# Mutating a minibinder against an HxlR family transcriptional regulator

The target is an HxlR family transcriptional regulator from Pseudomonadota.

Target sequence: MTEDVRSPPADVFKEACISRRILESLADKWALLLIHRLASGPARTAELRRCIGGISEKMLIQTLRRLERNGFVVRRSFNEVPPRVEYSLTALGASLSEPIRAFDTWVERNIAAVTAAQQAFDGRKD

Starting binder: GVEDLTLEELAIRLLMTLYDIVALKEKREATADSASDEEKAEINRQIDINLDIAVPYFMEIQRRQ

Predicted structure:
């Protein structure tokens, strides 16, 4: 074991295992949309639900809890009656907004081409 | 390798892979009552493959930050 045989798999395995669990949680359409919206600033659940069409309140809360558990968002309760609650990205969550912005930019640049391809394909229904 | 990709290339590949996983998860939910055990196992196998593809992209992005 004192030879030049490298075996640092424990740290790499742990980091990969943690990363895999994070990615499994992120591979959720609501999670990706929530991170994108929260990149623009803190928001309350009502604001998030209005911004993200089609999400149920149950699904929104479940997704926010998963993101909070994984360290992407933080829940802040203000001392009000009733308490006002906001969610915001952590530094870790904000670091993921760059990949999402890059993807959104690609979609914006290419949506016309994608739409035209879909219309051409649909027009071939003969 | 991944260390040769730009941040933009890494991000696009990561998100494409994540969206593939999202689609597989939606298929799994849509077929939960009708799919055979073999079909369910195949869907889960495809999810696992895509997660393994995504991990190095994600780790490299995090390393640069």

Every structure and binding outcome here comes from computation, and none has been measured.

## V22F

Problem: Binder V22, on helix 1, rests against target A27, D28 and K29. How does phenylalanine fare there?

Solution: The candidate is a poorer predicted binder than the start. F22 loses target A27, and binder E26 loses its salt bridge to target K29. The ring may be too bulky here.

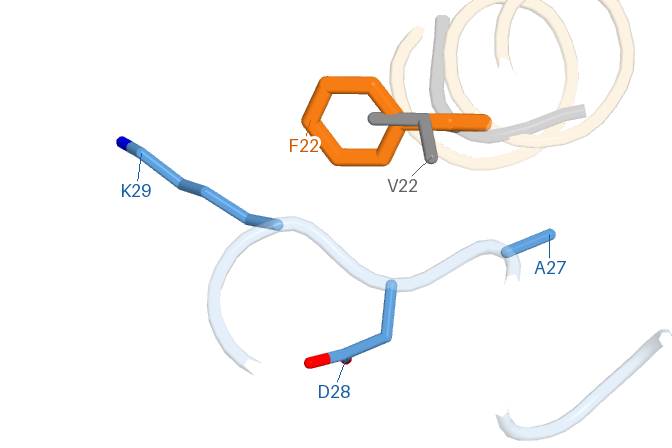
V22F beside target A27, D28 and K29, with the old side chain gray, the new one orange and target residues blue. These views use one predicted model apiece and draw its polar contacts as dashes; the text counts only contacts that most of the models share.

## I21S+Q65Y

Problem: Binder I21 contacts target A27, while the binder's last residue, Q65, grazes target S95. What happens when both change?

Solution: The pair makes a poorer predicted binder. Y65 reaches target E98, but S21 hardly meets A27. Lost nonpolar contact may be responsible, though neither mutation is tested alone.

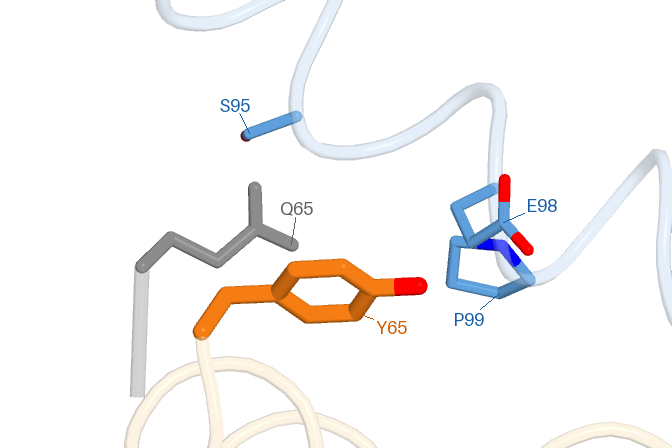
Q65Y with target S95, E98 and P99.

## E8Q

Problem: Binder E8, early in helix 1, has no steady target partner. Does removing its charge matter?

Solution: Predicted binding is about the same. Q8 only brushes target A102, so the interface probably changes little.

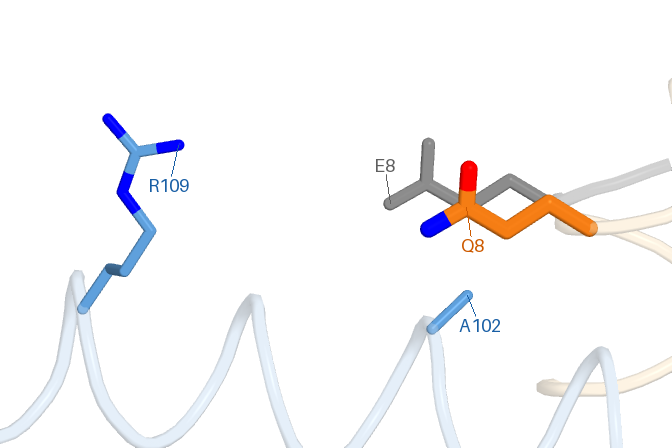
E8Q near target A102 and R109.

## V22I+M59R

Problem: Binder V22 touches target A27, D28 and K29, and M59, on binder helix 2, lies against target E15 and A16. What do isoleucine and arginine do together?

Solution: This candidate is a poorer predicted binder. I22 keeps only A27 and D28, R59 shifts to target S19, and binder V55 loses A16. Disturbed packing along helix 2 is a plausible cause, but either mutation could contribute.

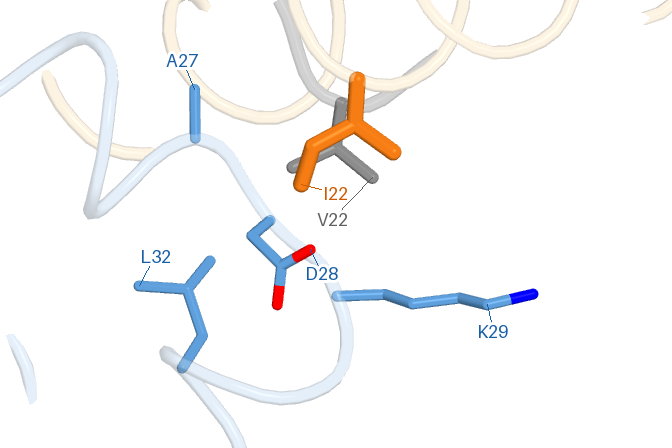
V22I with target A27, D28, K29 and L32.

## D48Q

Problem: Binder D48, on helix 2, forms a salt bridge with target R20. What follows from a neutral amide?

Solution: The result is a comparable predicted binder. Q48 hydrogen-bonds to R20, including through the backbone, which may offset the lost charge pairing.

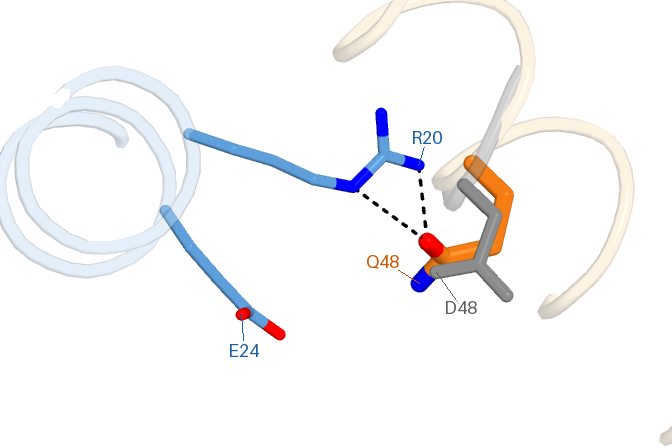
D48Q beside target R20 and E24.

## V22E+V55Y

Problem: Binder V22 meets target A27, D28 and K29, and binder V55 sits among target A16, R20 and L23. How do glutamate and tyrosine compare?

Solution: They give a far poorer predicted binder, with no reliable placement on the target. Burying a charge or crowding in a ring could each be to blame.

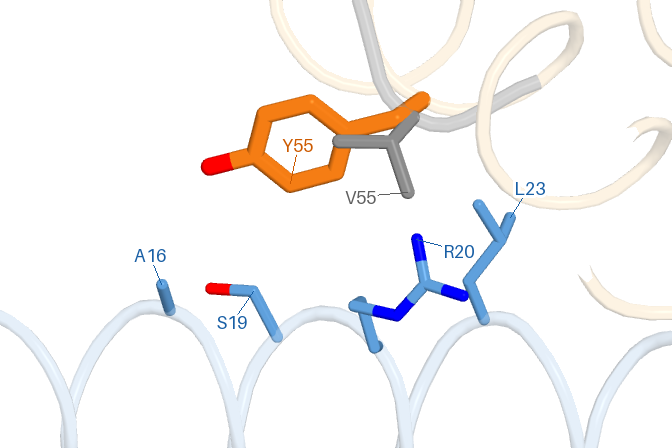
V55Y with target A16, S19, R20 and L23.

## L51M

Problem: Binder L51, on helix 2, nestles against target R20, L23 and E24. What does methionine change?

Solution: The candidate is a poorer predicted binder. M51 touches the same residues, so the contacts do not explain this. Branched leucine may simply fit more snugly.

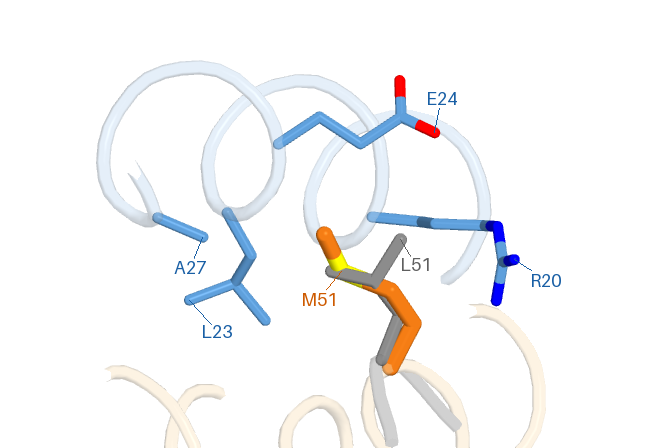
L51M among target R20, L23, E24 and A27.

## A11Y

Problem: Binder A11, on helix 1, lies against target P99. What does a much larger side chain do?

Solution: Predicted binding holds level. Y11 keeps P99 and adds target L96, suggesting room for a ring but little benefit from one.

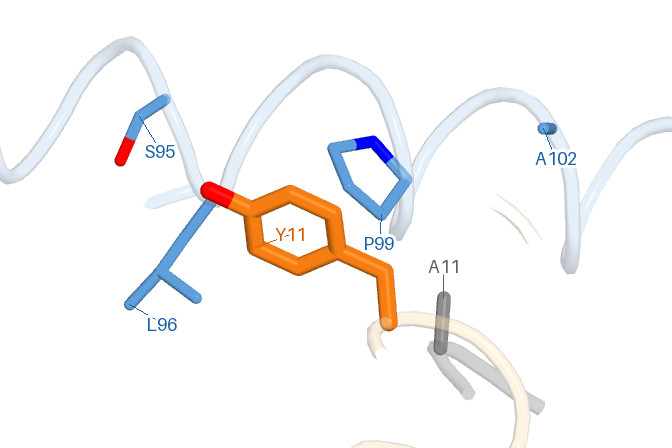
A11Y near target S95, L96, P99 and A102.

## L51Q

Problem: Binder L51 offers a nonpolar surface to target R20, L23 and E24. How does polar glutamine fare?

Solution: A far poorer predicted binder results, and its position on the target is uncertain. An amide probably suits neither L23 nor the carbon stems of R20 and E24.

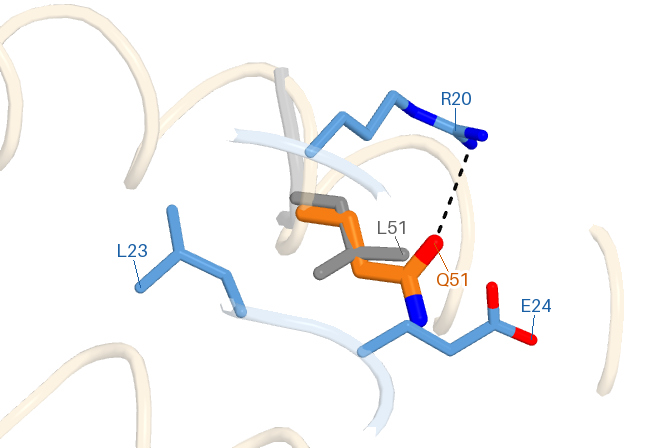
L51Q with target R20, L23 and E24.

## I21Y

Problem: Binder I21, on helix 1, leans on A27 in a target loop. What is the effect of tyrosine?

Solution: This is a far poorer predicted binder. No dependable bound arrangement emerges, perhaps because the ring cannot fit so close to the loop.

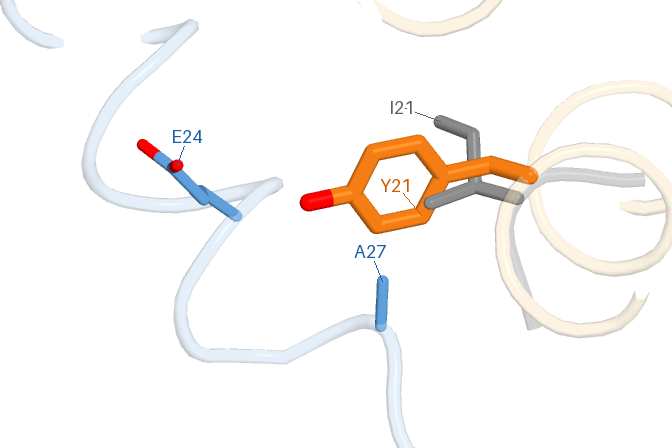
I21Y beside target E24 and A27.

## L15M

Problem: Binder L15, midway along helix 1, contacts target P99, I100 and F103. What does methionine change here?

Solution: The candidate is a better predicted binder and replaces the start as the best design so far. M15 keeps those contacts and adds target L32. Binder E8 also gains a salt bridge to target R109, and binder I12 meets target W106. The flexible side chain may let the helix settle more closely.

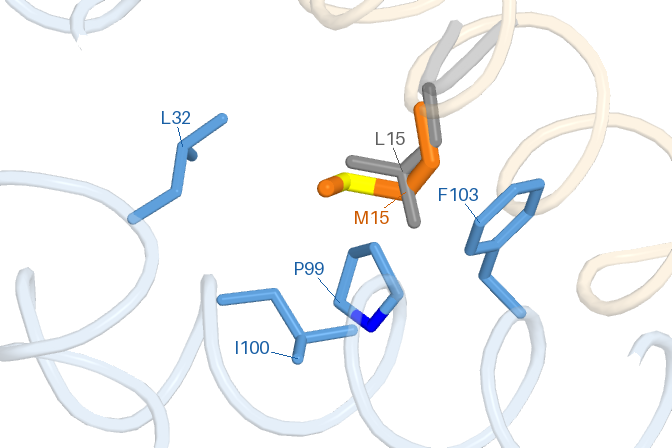
L15M among target L32, P99, I100 and F103.

## D48S

Problem: In the L15M design, binder D48 still pairs with target R20. What happens with a short, uncharged serine?

Solution: It is neither a better nor a poorer predicted binder, so D48 stays. Like glutamine, serine hydrogen-bonds to R20, which seems to suffice.

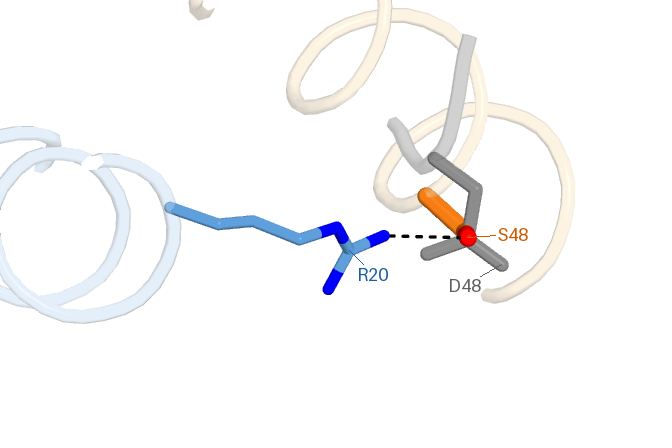
D48S next to target R20.

## A11G+V22I

Problem: Binder A11 touches target P99, and binder V22 touches target A27, D28 and K29. What if the first shrinks and the second grows?

Solution: Together they make a better predicted binder, and both are carried forward. G11 only skims P99, I22 holds A27 and D28, and binder I12 gains target A102, although binder E26 loses its bridge to K29. Helix 1 may shift into a closer fit, but neither mutation can be credited alone.

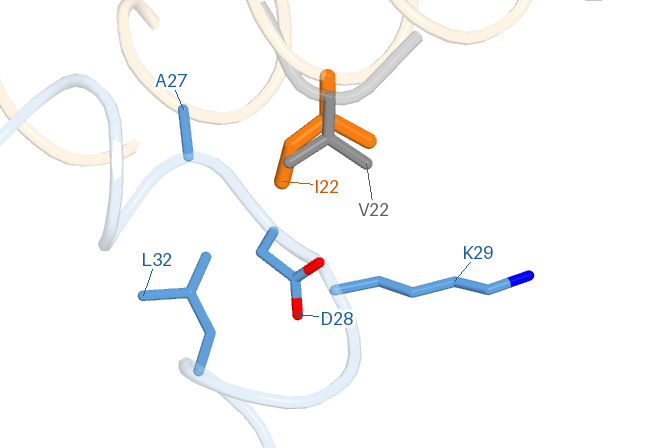
V22I beside target A27, D28, K29 and L32.

## M15L+Q65H

Problem: Binder M15 contacts target L32, P99, I100 and F103, and binder Q65 now rests on target S95. What comes of restoring leucine and adding histidine?

Solution: The candidate roughly matches the best design so far in predicted binding and is not kept. L15 and H65 retain those partners, while binder I12 loses target A102 and binder V55 loses target S19. In this setting, reaching L32 does not require methionine.

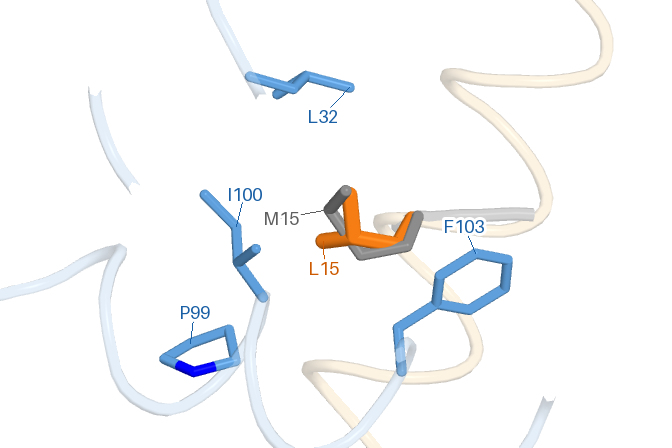
M15L with target L32, P99, I100 and F103.

## L7K

Problem: Binder L7, early in helix 1, makes no lasting target contact. Does lysine make a difference?

Solution: It yields a better predicted binder, which becomes the best design so far. K7 lies against target E98. Their opposite charges may help, although no salt bridge is seen.

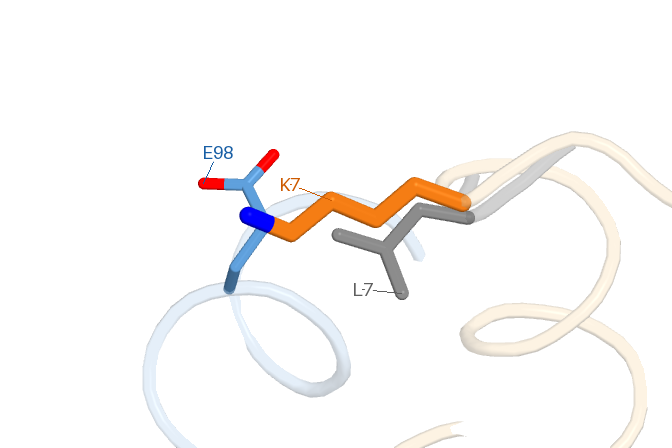
L7K near target E98.

## L14F

Problem: Binder L14, on helix 1, lightly brushes target L23 and L96. How does phenylalanine compare?

Solution: It gives a similar predicted binder, and L14 remains. F14 presses more fully on both leucines, and the contacts do not show why this brings no gain.

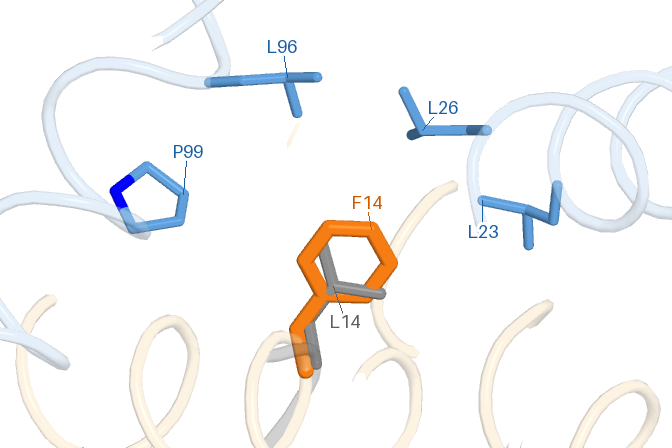
L14F among target L23, L26, L96 and P99.

## D52E

Problem: Binder D52, on helix 2, also forms a salt bridge with target R20. What does lengthening it do?

Solution: Predicted binding is essentially unchanged, and D52 is retained. E52 has no steady target contact, so this bridge appears dispensable, perhaps because binder D48 also engages R20.

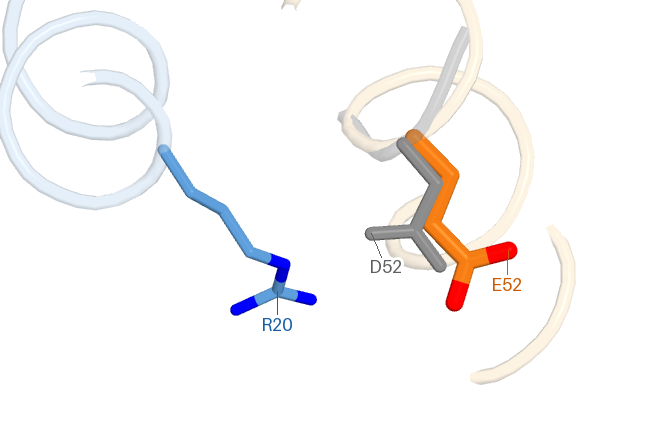
D52E with target R20.

## D48E

Problem: Binder D48 holds target R20 through a salt bridge and a backbone hydrogen bond. How does the longer acid fare here?

Solution: The candidate is an equivalent predicted binder and is set aside. E48 preserves both interactions, consistent with a position that accepts various polar partners for R20.

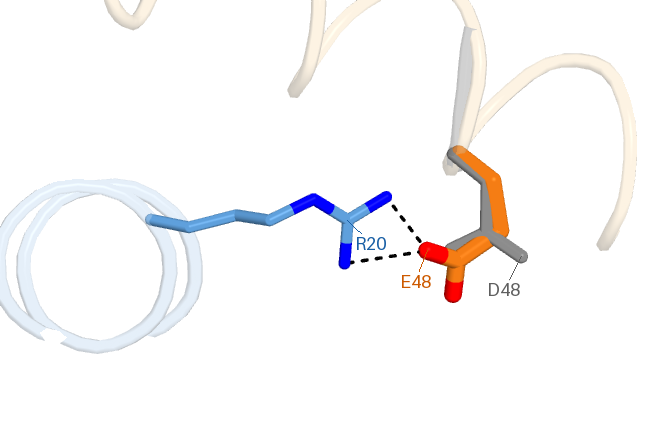
D48E beside target R20.

## L51W

Problem: Binder L51 still sits against target R20, L23 and E24. What happens with tryptophan?

Solution: The outcome is a far poorer predicted binder. W51 adds target A27, and binder K7 gains a salt bridge to target E98. However, binder L18 and I21 lose A27, and binder K25 loses its hydrogen bond to the E24 backbone. The large ring probably displaces that part of helix 1.

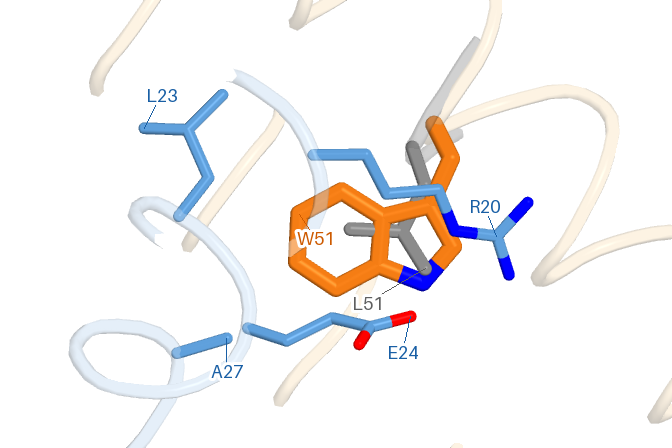
L51W among target R20, L23, E24 and A27.

## L7K+A11G+L15M+V22I

The best design overall carries these four mutations and is a far better predicted binder than the start, with a confidently modelled interface.

Final binder: GVEDLTKEELGIRLMMTLYDIIALKEKREATADSASDEEKAEINRQIDINLDIAVPYFMEIQRRQ

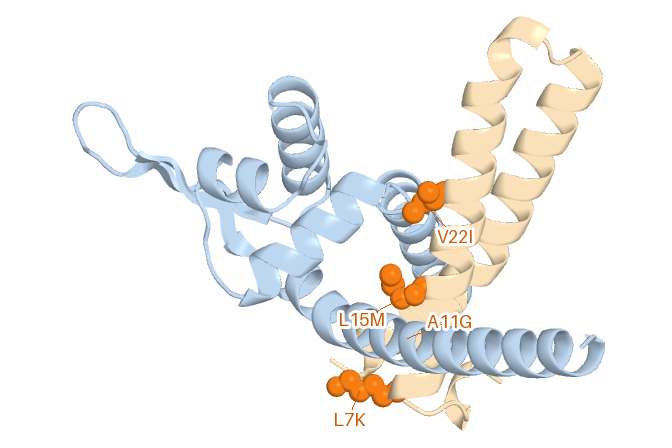
The final complex, with the target pale blue, the binder pale orange and side chains that differ from the start as orange spheres.

## What this target wants from a binder

The predictions favor a closely fitted nonpolar face across both binder helices. On helix 1, M15 and Y19 cover target L32 and F103, I12 meets target A102 and W106, and L18, I21 and I22 gather around target A27. Methionine suits binder position 15, though leucine can serve in some settings, and glycine at 11 is favored together with isoleucine at 22. On helix 2, L51, V55 and F58 surround target L23, with leucine preferred at 51 over every replacement tried.

Around this core, the predictions favor binder K7 near target E98 and accept either an acid or a neutral hydrogen-bonding side chain at binder position 48, facing target R20.

They disfavor aromatic rings at binder positions 21, 22 and 51, glutamine or methionine at 51, and the pairs I21S+Q65Y, V22I+M59R and V22E+V55Y. Extra bulk at 11 or 14 adds contact without improving predicted binding, so fit appears to matter more than size.